User: A phenylalanine sits exposed on a helical patch of my target, a DUF1330 domain-containing protein from Pseudomonadota, and I have an 88-residue minibinder modelled against that patch.

The target sequence is: MKGYWLILGSDVKDAVAQDQYAALWKPIASRFQAKVRVLDASVVLREAHTTRRVVVVEFPSVALARACYDDAAYQDAIQFALVASHRELLIIEGDLA

The starting binder is: SKEQELIREAARLSAEGAKELKKIFKEAMKTGDFEKGREKGLKAHKKYMAKVEKEYGSNPKAFRIAKAQLDYWLMEHEEKLAEEEANQ

The two are predicted to dock like this:
Amino acid sequence: MKGYWLILGSDVKDAVAQDQYAALWKPIASRFQAKVRVLDASVVLREAHTTRRVVVVEFPSVALARACYDDAAYQDAIQFALVASHRELLIIEGDLA
Amino acid sequence: SKEQELIREAARLSAEGAKELKKIFKEAMKTGDFEKGREKGLKAHKKYMAKVEKEYGSNPKAFRIAKAQLDYWLMEHEEKLAEEEANQ
Repeated sequence: MKGYWLILGSDVKDAVAQDQYAALWKPIASRFQAKVRVLDASVVLREAHTTRRVVVVEFPSVALARACYDDAAYQDAIQFALVASHRELLIIEGDLA
Repeated sequence: SKEQELIREAARLSAEGAKELKKIFKEAMKTGDFEKGREKGLKAHKKYMAKVEKEYGSNPKAFRIAKAQLDYWLMEHEEKLAEEEANQ
């Protein structure tokens, strides 16, 4: 069993803010052993009201997925992500791939 | 909050640095002068680091966040130039 972030987002409306988030995310991802697993070729939108992008982040455990979100460095980084686009972030436990 | 506002204000300077590095990279790709692209990238990084230090050096969190972003832009800039030069 692993932990996952499921991120359902709009199009990016502020590309610089998205880059600012990415810069802060990289060392955080390493600390929590996070792997971005985007299934771009298999993502097909059917009943998507506001969702235009899907990002899947895989963690070794749901405890790490929760701890990453609550980490002080991530909470600083998230403010740039929330400027860049609208998104829903859900944390689940499972084996998605 | 007021700390979050200071972080966003300092991040505006890092955003200016990112825009300048993207411009420098585009010029290097157009001219093929990758060494000048590296030299200009270092100069831009030093310029924006000095601005962030002058304006936000007394706010440790805002400074660290802006510095991390500026350092990341420079690293990415140098990696992209090296990749393009190796492909010639």

How do the two meet?

Advisor: Every structure and every effect on binding here comes from computation, not measurement. That phenylalanine is the target's Phe80, and the binder covers it with Ile7 and Ala11 from helix 1 and Ile65 from helix 3. The target's Gln20 forms hydrogen bonds with the binder's Ser14 and the backbone of Ala11.

Along binder helix 3, Lys61 makes a salt bridge with target Asp76, and Ile65 also touches Asp76 and target Leu24. Further on, Gln69 lies against the target's Gln20, Ala23 and Leu24, Tyr72 against its Ala23 and Lys26, and Trp73 against its Asp19, Gln20 and Ala23. Each round edits the best binder so far, called the template.

User: What does A68V+M75V do in the first round?

Advisor: It is predicted to leave binding about the same. Both positions are on helix 3. Val68 rests on target Leu24, which alanine only grazed, while Val75 loses methionine's faint contact with target Lys26. The binder's Gln69 also gains a hydrogen bond to the backbone of target Gln20. These changes bring no clear net benefit, so the starting design remains the template.

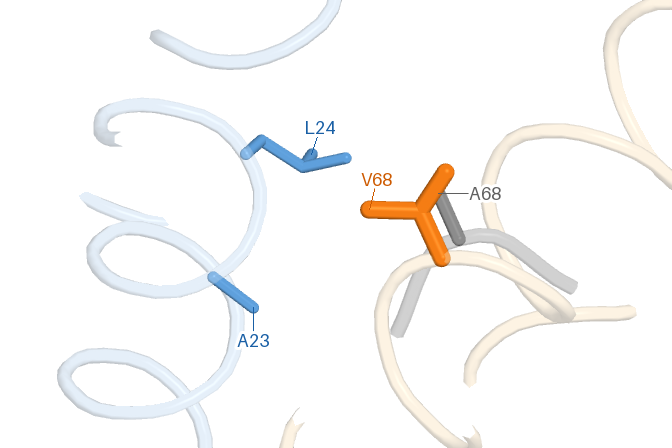
A68V is shown beside target Ala23 and Leu24, with the old side chain gray, the new one orange and target residues blue. In every panel, a dashed line is a polar contact in that particular model; the text counts only contacts that most of the models share.

User: What about K61Y?

Advisor: That edit is predicted to diminish binding sharply. Lys61 lies against target Asp76 and pairs with its negative charge, whereas tyrosine hardly reaches it. A neutral ring cannot replace a salt bridge, which probably explains the loss. The template keeps its lysine.

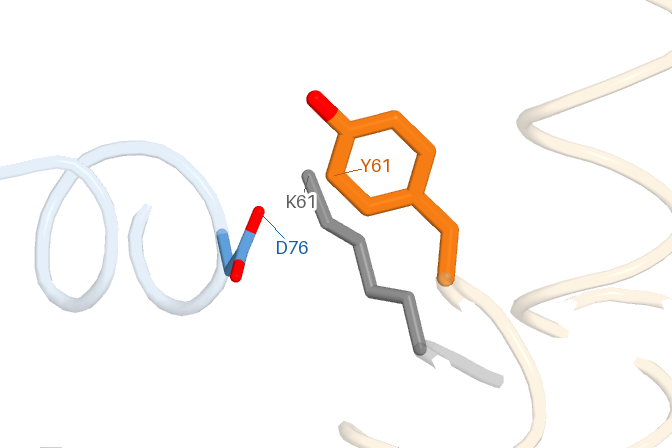
K61Y is shown with target Asp76.

User: How does Q69H fare?

Advisor: It is predicted to diminish binding greatly. Glutamine fits against target Gln20, Ala23 and Leu24, but with histidine the binder has no reliable placement. Although histidine is also polar, its rigid ring may be unable to follow the path of a flexible glutamine. The edit is dropped.

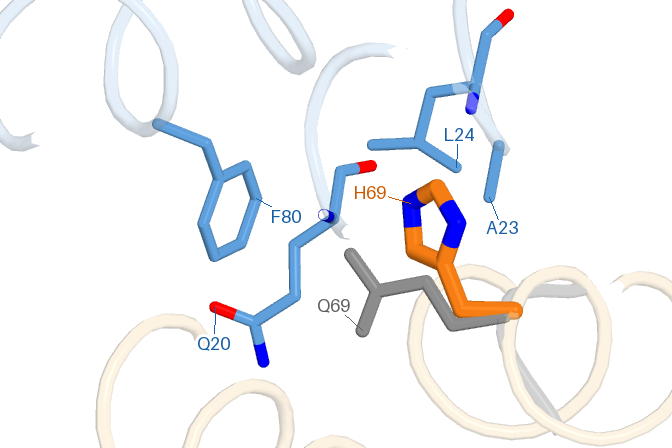
Q69H is shown with target Gln20, Ala23, Leu24 and Phe80, the variant laid onto the earlier design's pose.

User: And R8T+Q69D?

Advisor: Together they are predicted to diminish binding severely. Arg8 on helix 1 only brushes target Gln79 in the template, while Gln69 is central to the interface. The variant's pose is too uncertain to read new contacts from. Aspartate would put a shorter, charged side chain beside nonpolar target residues, a plausible cost, but this round cannot separate the edits. Neither is kept.

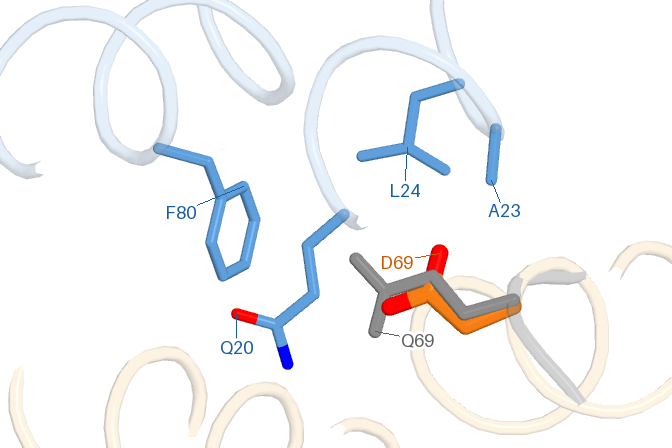
Q69D is shown near target Gln20, Ala23, Leu24 and Phe80, with the variant overlaid on the earlier pose.

User: What happens with S14N+Y72Q?

Advisor: This pair is predicted to diminish binding by a wide margin. Asn14 touches target Gln20 without the hydrogen bond that serine made. Gln72 trades tyrosine's packing on target Ala23 and Lys26 for a hydrogen bond to the Ala23 backbone and contact with target Pro27.

The whole binder also shifts. Its Ile7 now reaches target Gln79 and Val83, and its Arg8 reaches Val83, but Ala11 loses its hydrogen bond to target Gln20 and Lys61 leaves target Asp76. The new contacts apparently fail to repay the lost ones, though neither edit can be blamed alone. The template stands.

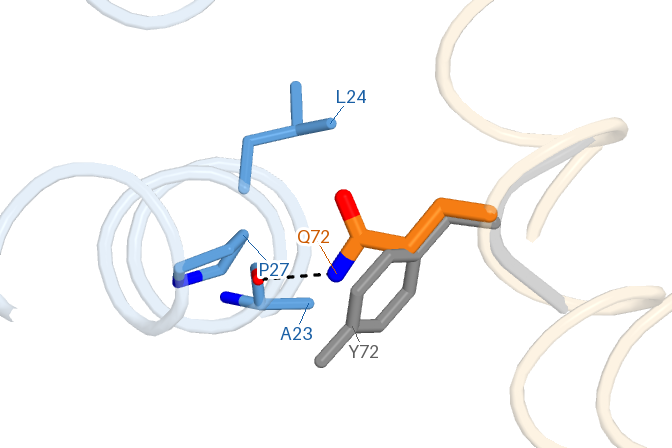
Y72Q is shown with target Ala23, Leu24 and Pro27, the old binder laid onto the new pose.

User: What does I7Y+Q69L give?

Advisor: It is predicted to diminish binding heavily. The edits alter both Ile7's contact with target Phe80 and Gln69's contacts around target Ala23, and no dependable pose emerges. Tyrosine adds bulk and leucine removes a polar amide, so either or both could be responsible. Both are discarded.

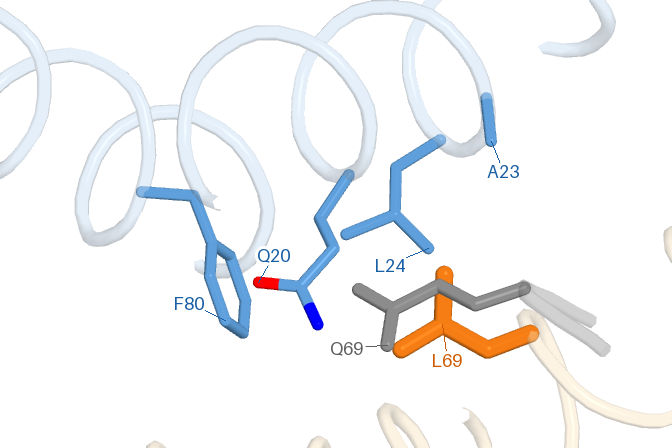
Q69L is shown among target Gln20, Ala23, Leu24 and Phe80.

User: And Q69F by itself?

Advisor: Phenylalanine is predicted to diminish binding drastically. Where glutamine nestled against target Gln20, Ala23 and Leu24, the variant finds no convincing fit. A large nonpolar ring may be the wrong shape and chemistry for that space, and the template retains Gln69.

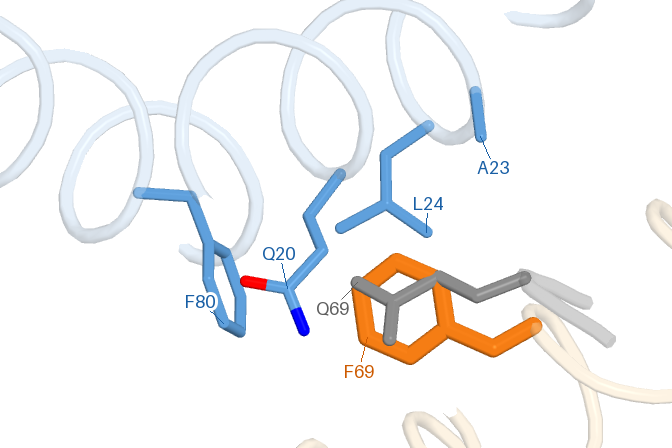
Q69F is shown with target Gln20, Ala23, Leu24 and Phe80.

User: What about I7V?

Advisor: This edit is predicted to boost binding. Valine, one carbon smaller, still sits against target Phe80 from helix 1. Elsewhere, the binder's Gln69 gains a hydrogen bond to the backbone of target Gln20, and Lys61 stops packing against target Asp76 but keeps the salt bridge.

The smaller side chain may let the helices settle more comfortably. However, the same hydrogen bond appears in the first round without a benefit, so the contacts do not fully explain the gain. I7V enters the template.

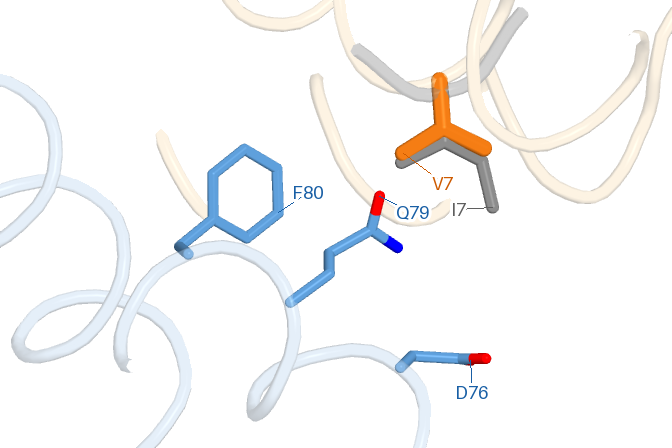
I7V is shown beside target Asp76, Gln79 and Phe80.

User: How does K61E+I65K compare with that template?

Advisor: It is predicted to diminish binding steeply, and the binder can no longer be placed with confidence. Glutamate would face target Asp76 with a like charge where Lys61 made a salt bridge. Lysine would bring a charge to where Ile65 lay against target Leu24, Asp76 and Phe80. Both are plausible penalties, of unknown relative size, and neither edit carries forward.

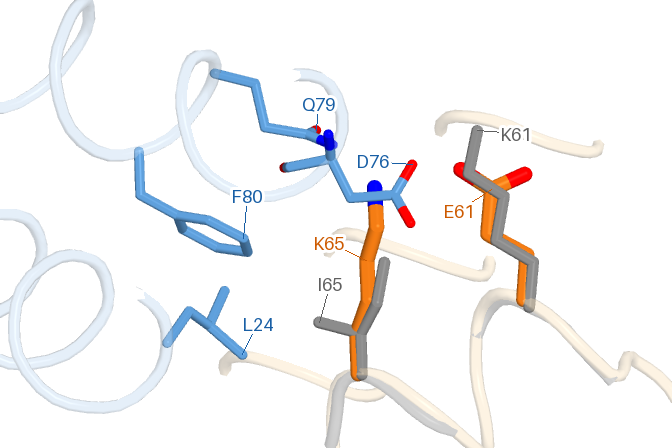
K61E+I65K is shown with target Leu24, Asp76, Gln79 and Phe80, the variant laid onto the earlier design's pose.

User: What does R8F do?

Advisor: R8F is predicted to boost binding. Arginine only skimmed target Gln79, whereas phenylalanine reaches from helix 1 across target Gln79, Phe80 and Val83. A broad ring probably covers this largely nonpolar surface better than a flexible, charged chain does. The template now carries I7V+R8F.

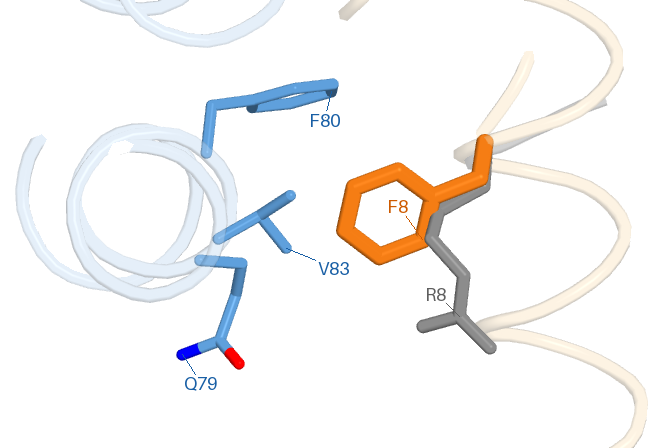
R8F is shown with target Gln79, Phe80 and Val83.

User: What is the result for Q69I?

Advisor: Isoleucine is predicted to diminish binding greatly. It still touches target Gln20 and Leu24, but loses glutamine's contact with Ala23 and its hydrogen bond to the Gln20 backbone. The binder's Trp73 also leaves target Gln20 and picks up Asp19. Nonpolar packing alone seems a poor substitute for the amide, so the template is unchanged.

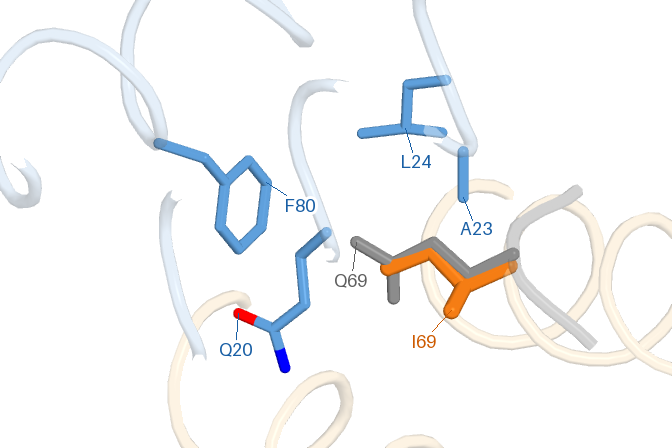
Q69I is shown beside target Gln20, Ala23, Leu24 and Phe80.

User: And Q69P?

Advisor: It too is predicted to diminish binding sharply. Proline keeps only the contact with target Ala23 and lacks the hydrogen bond, while the binder's Trp73 comes away from target Gln20 and Ala23. Proline also tends to distort helices, which may add to the damage in helix 3. The edit is set aside.

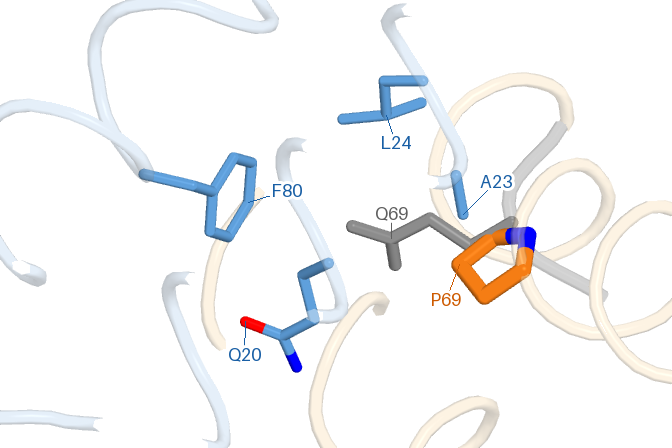
Q69P is shown near target Gln20, Ala23, Leu24 and Phe80.

User: How does the round with Q4T+Q69V go?

Advisor: The combination is predicted to diminish binding severely, leaving no trustworthy pose. In the template, Gln4 on helix 1 has only a glancing contact with target Gln79. Valine is shorter than Gln69 and cannot make its side-chain hydrogen bond to target Gln20, so it is the likelier cause, although it is not isolated here. Neither edit stays.

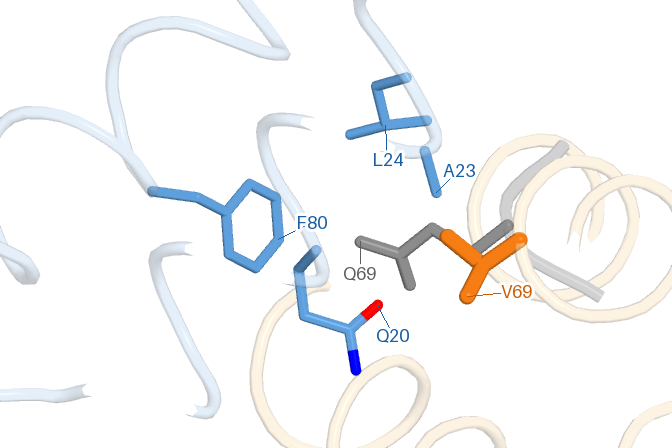
Q69V is shown with target Gln20, Ala23, Leu24 and Phe80.

User: What about Q69L+E76D?

Advisor: These edits are predicted to diminish binding heavily. Leu69 touches target Gln20 and Leu24, but the hydrogen bond and the Ala23 contact are gone. The binder's own position 76, on helix 3, has no lasting contact as either glutamate or aspartate.

The losses spread along that helix: Lys61 gives up its salt bridge with the target's Asp76, Ile65 leaves target Leu24, and Trp73 leaves target Gln20. Gln69 may therefore help seat the whole helix, though E76D could contribute. The template stays as it is.

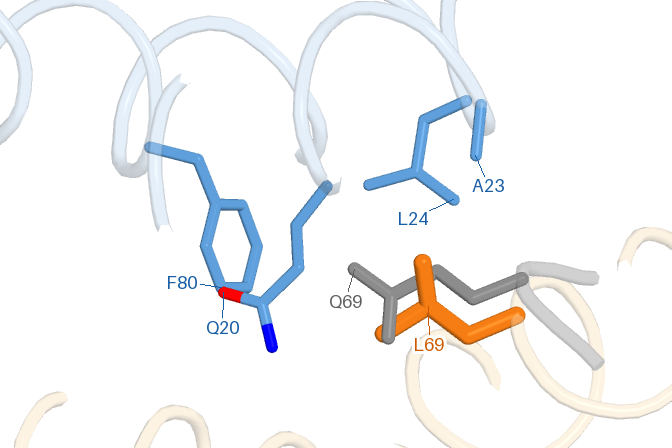
Q69L is shown beside target Gln20, Ala23, Leu24 and Phe80.

User: And Q4K+R12N?

Advisor: This pair on helix 1 is predicted to boost binding. Lys4 only grazes target Gln79, as glutamine did. Asn12 forms a hydrogen bond with target Gln20, which arginine scarcely touched, and the binder's Trp73 regains contact with target Asp19. The pairing of two amides is the most visible explanation, but neither edit is tested alone. Both join the template.

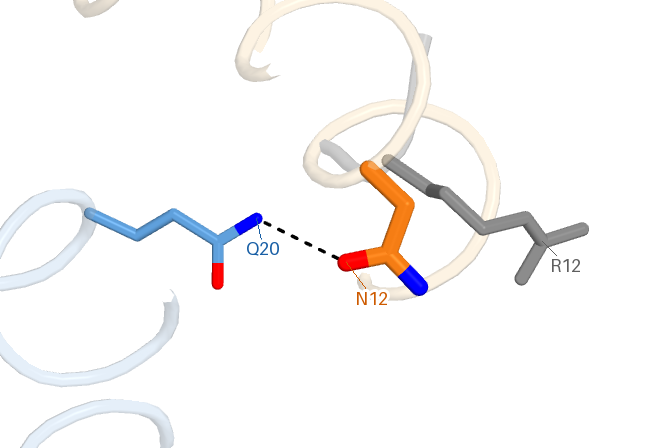
R12N is shown with target Gln20.

User: What does F8I do?

Advisor: It is predicted to diminish binding. Isoleucine keeps the contact with target Phe80 but no longer covers target Gln79 and Val83. Being nonpolar is apparently not enough here, and the ring's breadth seems to matter. Phe8 remains in the template.

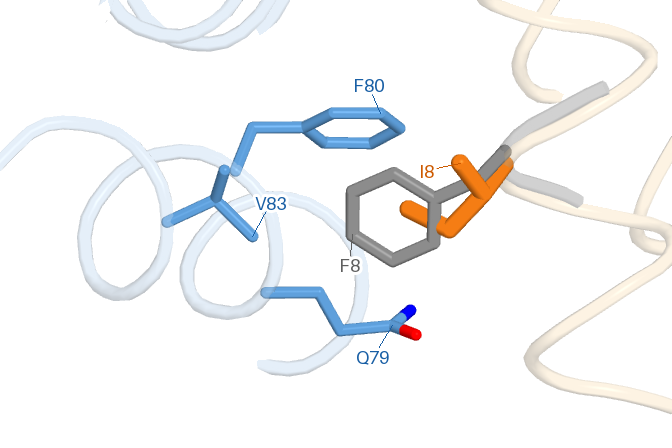
F8I is shown beside target Gln79, Phe80 and Val83.

User: Which design comes out best overall?

Advisor: The template carrying Q4K+I7V+R8F+R12N does. Together these edits are predicted to boost binding greatly over the start, and the modelled interface is confident.

Its sequence is: SKEKELVFEAANLSAEGAKELKKIFKEAMKTGDFEKGREKGLKAHKKYMAKVEKEYGSNPKAFRIAKAQLDYWLMEHEEKLAEEEANQ

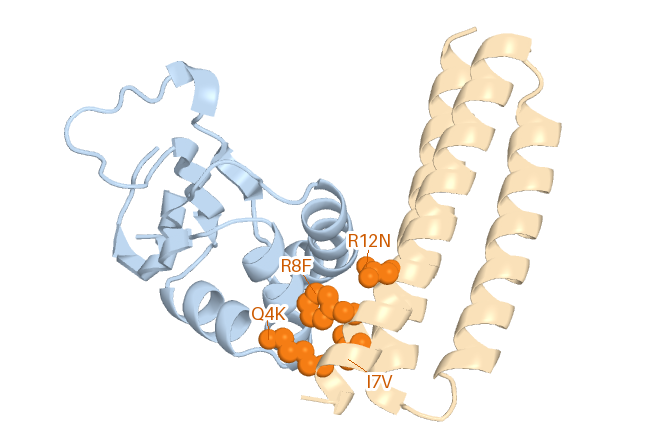
The whole final complex is shown with the target pale blue, the binder pale orange and the side chains that differ from the start as orange spheres.

User: So what does this target want from a binder?

Advisor: The predictions favor nonpolar cover for target Phe80, supplied by the binder's compact Val7, small Ala11 and Ile65, plus a broad ring at position 8 that also spans target Gln79 and Val83.

Around target Gln20 they favor hydrogen-bond partners: the binder's Ala11 backbone, Asn12 (which arrives together with Lys4) and especially Gln69. Beside these, the binder's aromatic Tyr72 and Trp73 lie along the target helix from Asp19 to Pro27. Positive side chains suit the target's acids, with binder Lys61 meeting Asp76. The final model also pairs binder Arg64 with target Asp76 and binder Lys22 with target Asp19, though no round tests those positions.

Above all, the predictions argue against replacing Gln69, since every variant that does so fares far worse, whether the substitute is aromatic, aliphatic, acidic or proline. They also disfavor removing the positive charge at 61 or trading the ring at 8 for isoleucine. From paired edits only, they caution against a charge at 65, a bulky ring at 7, and changing Ser14 and Tyr72 together.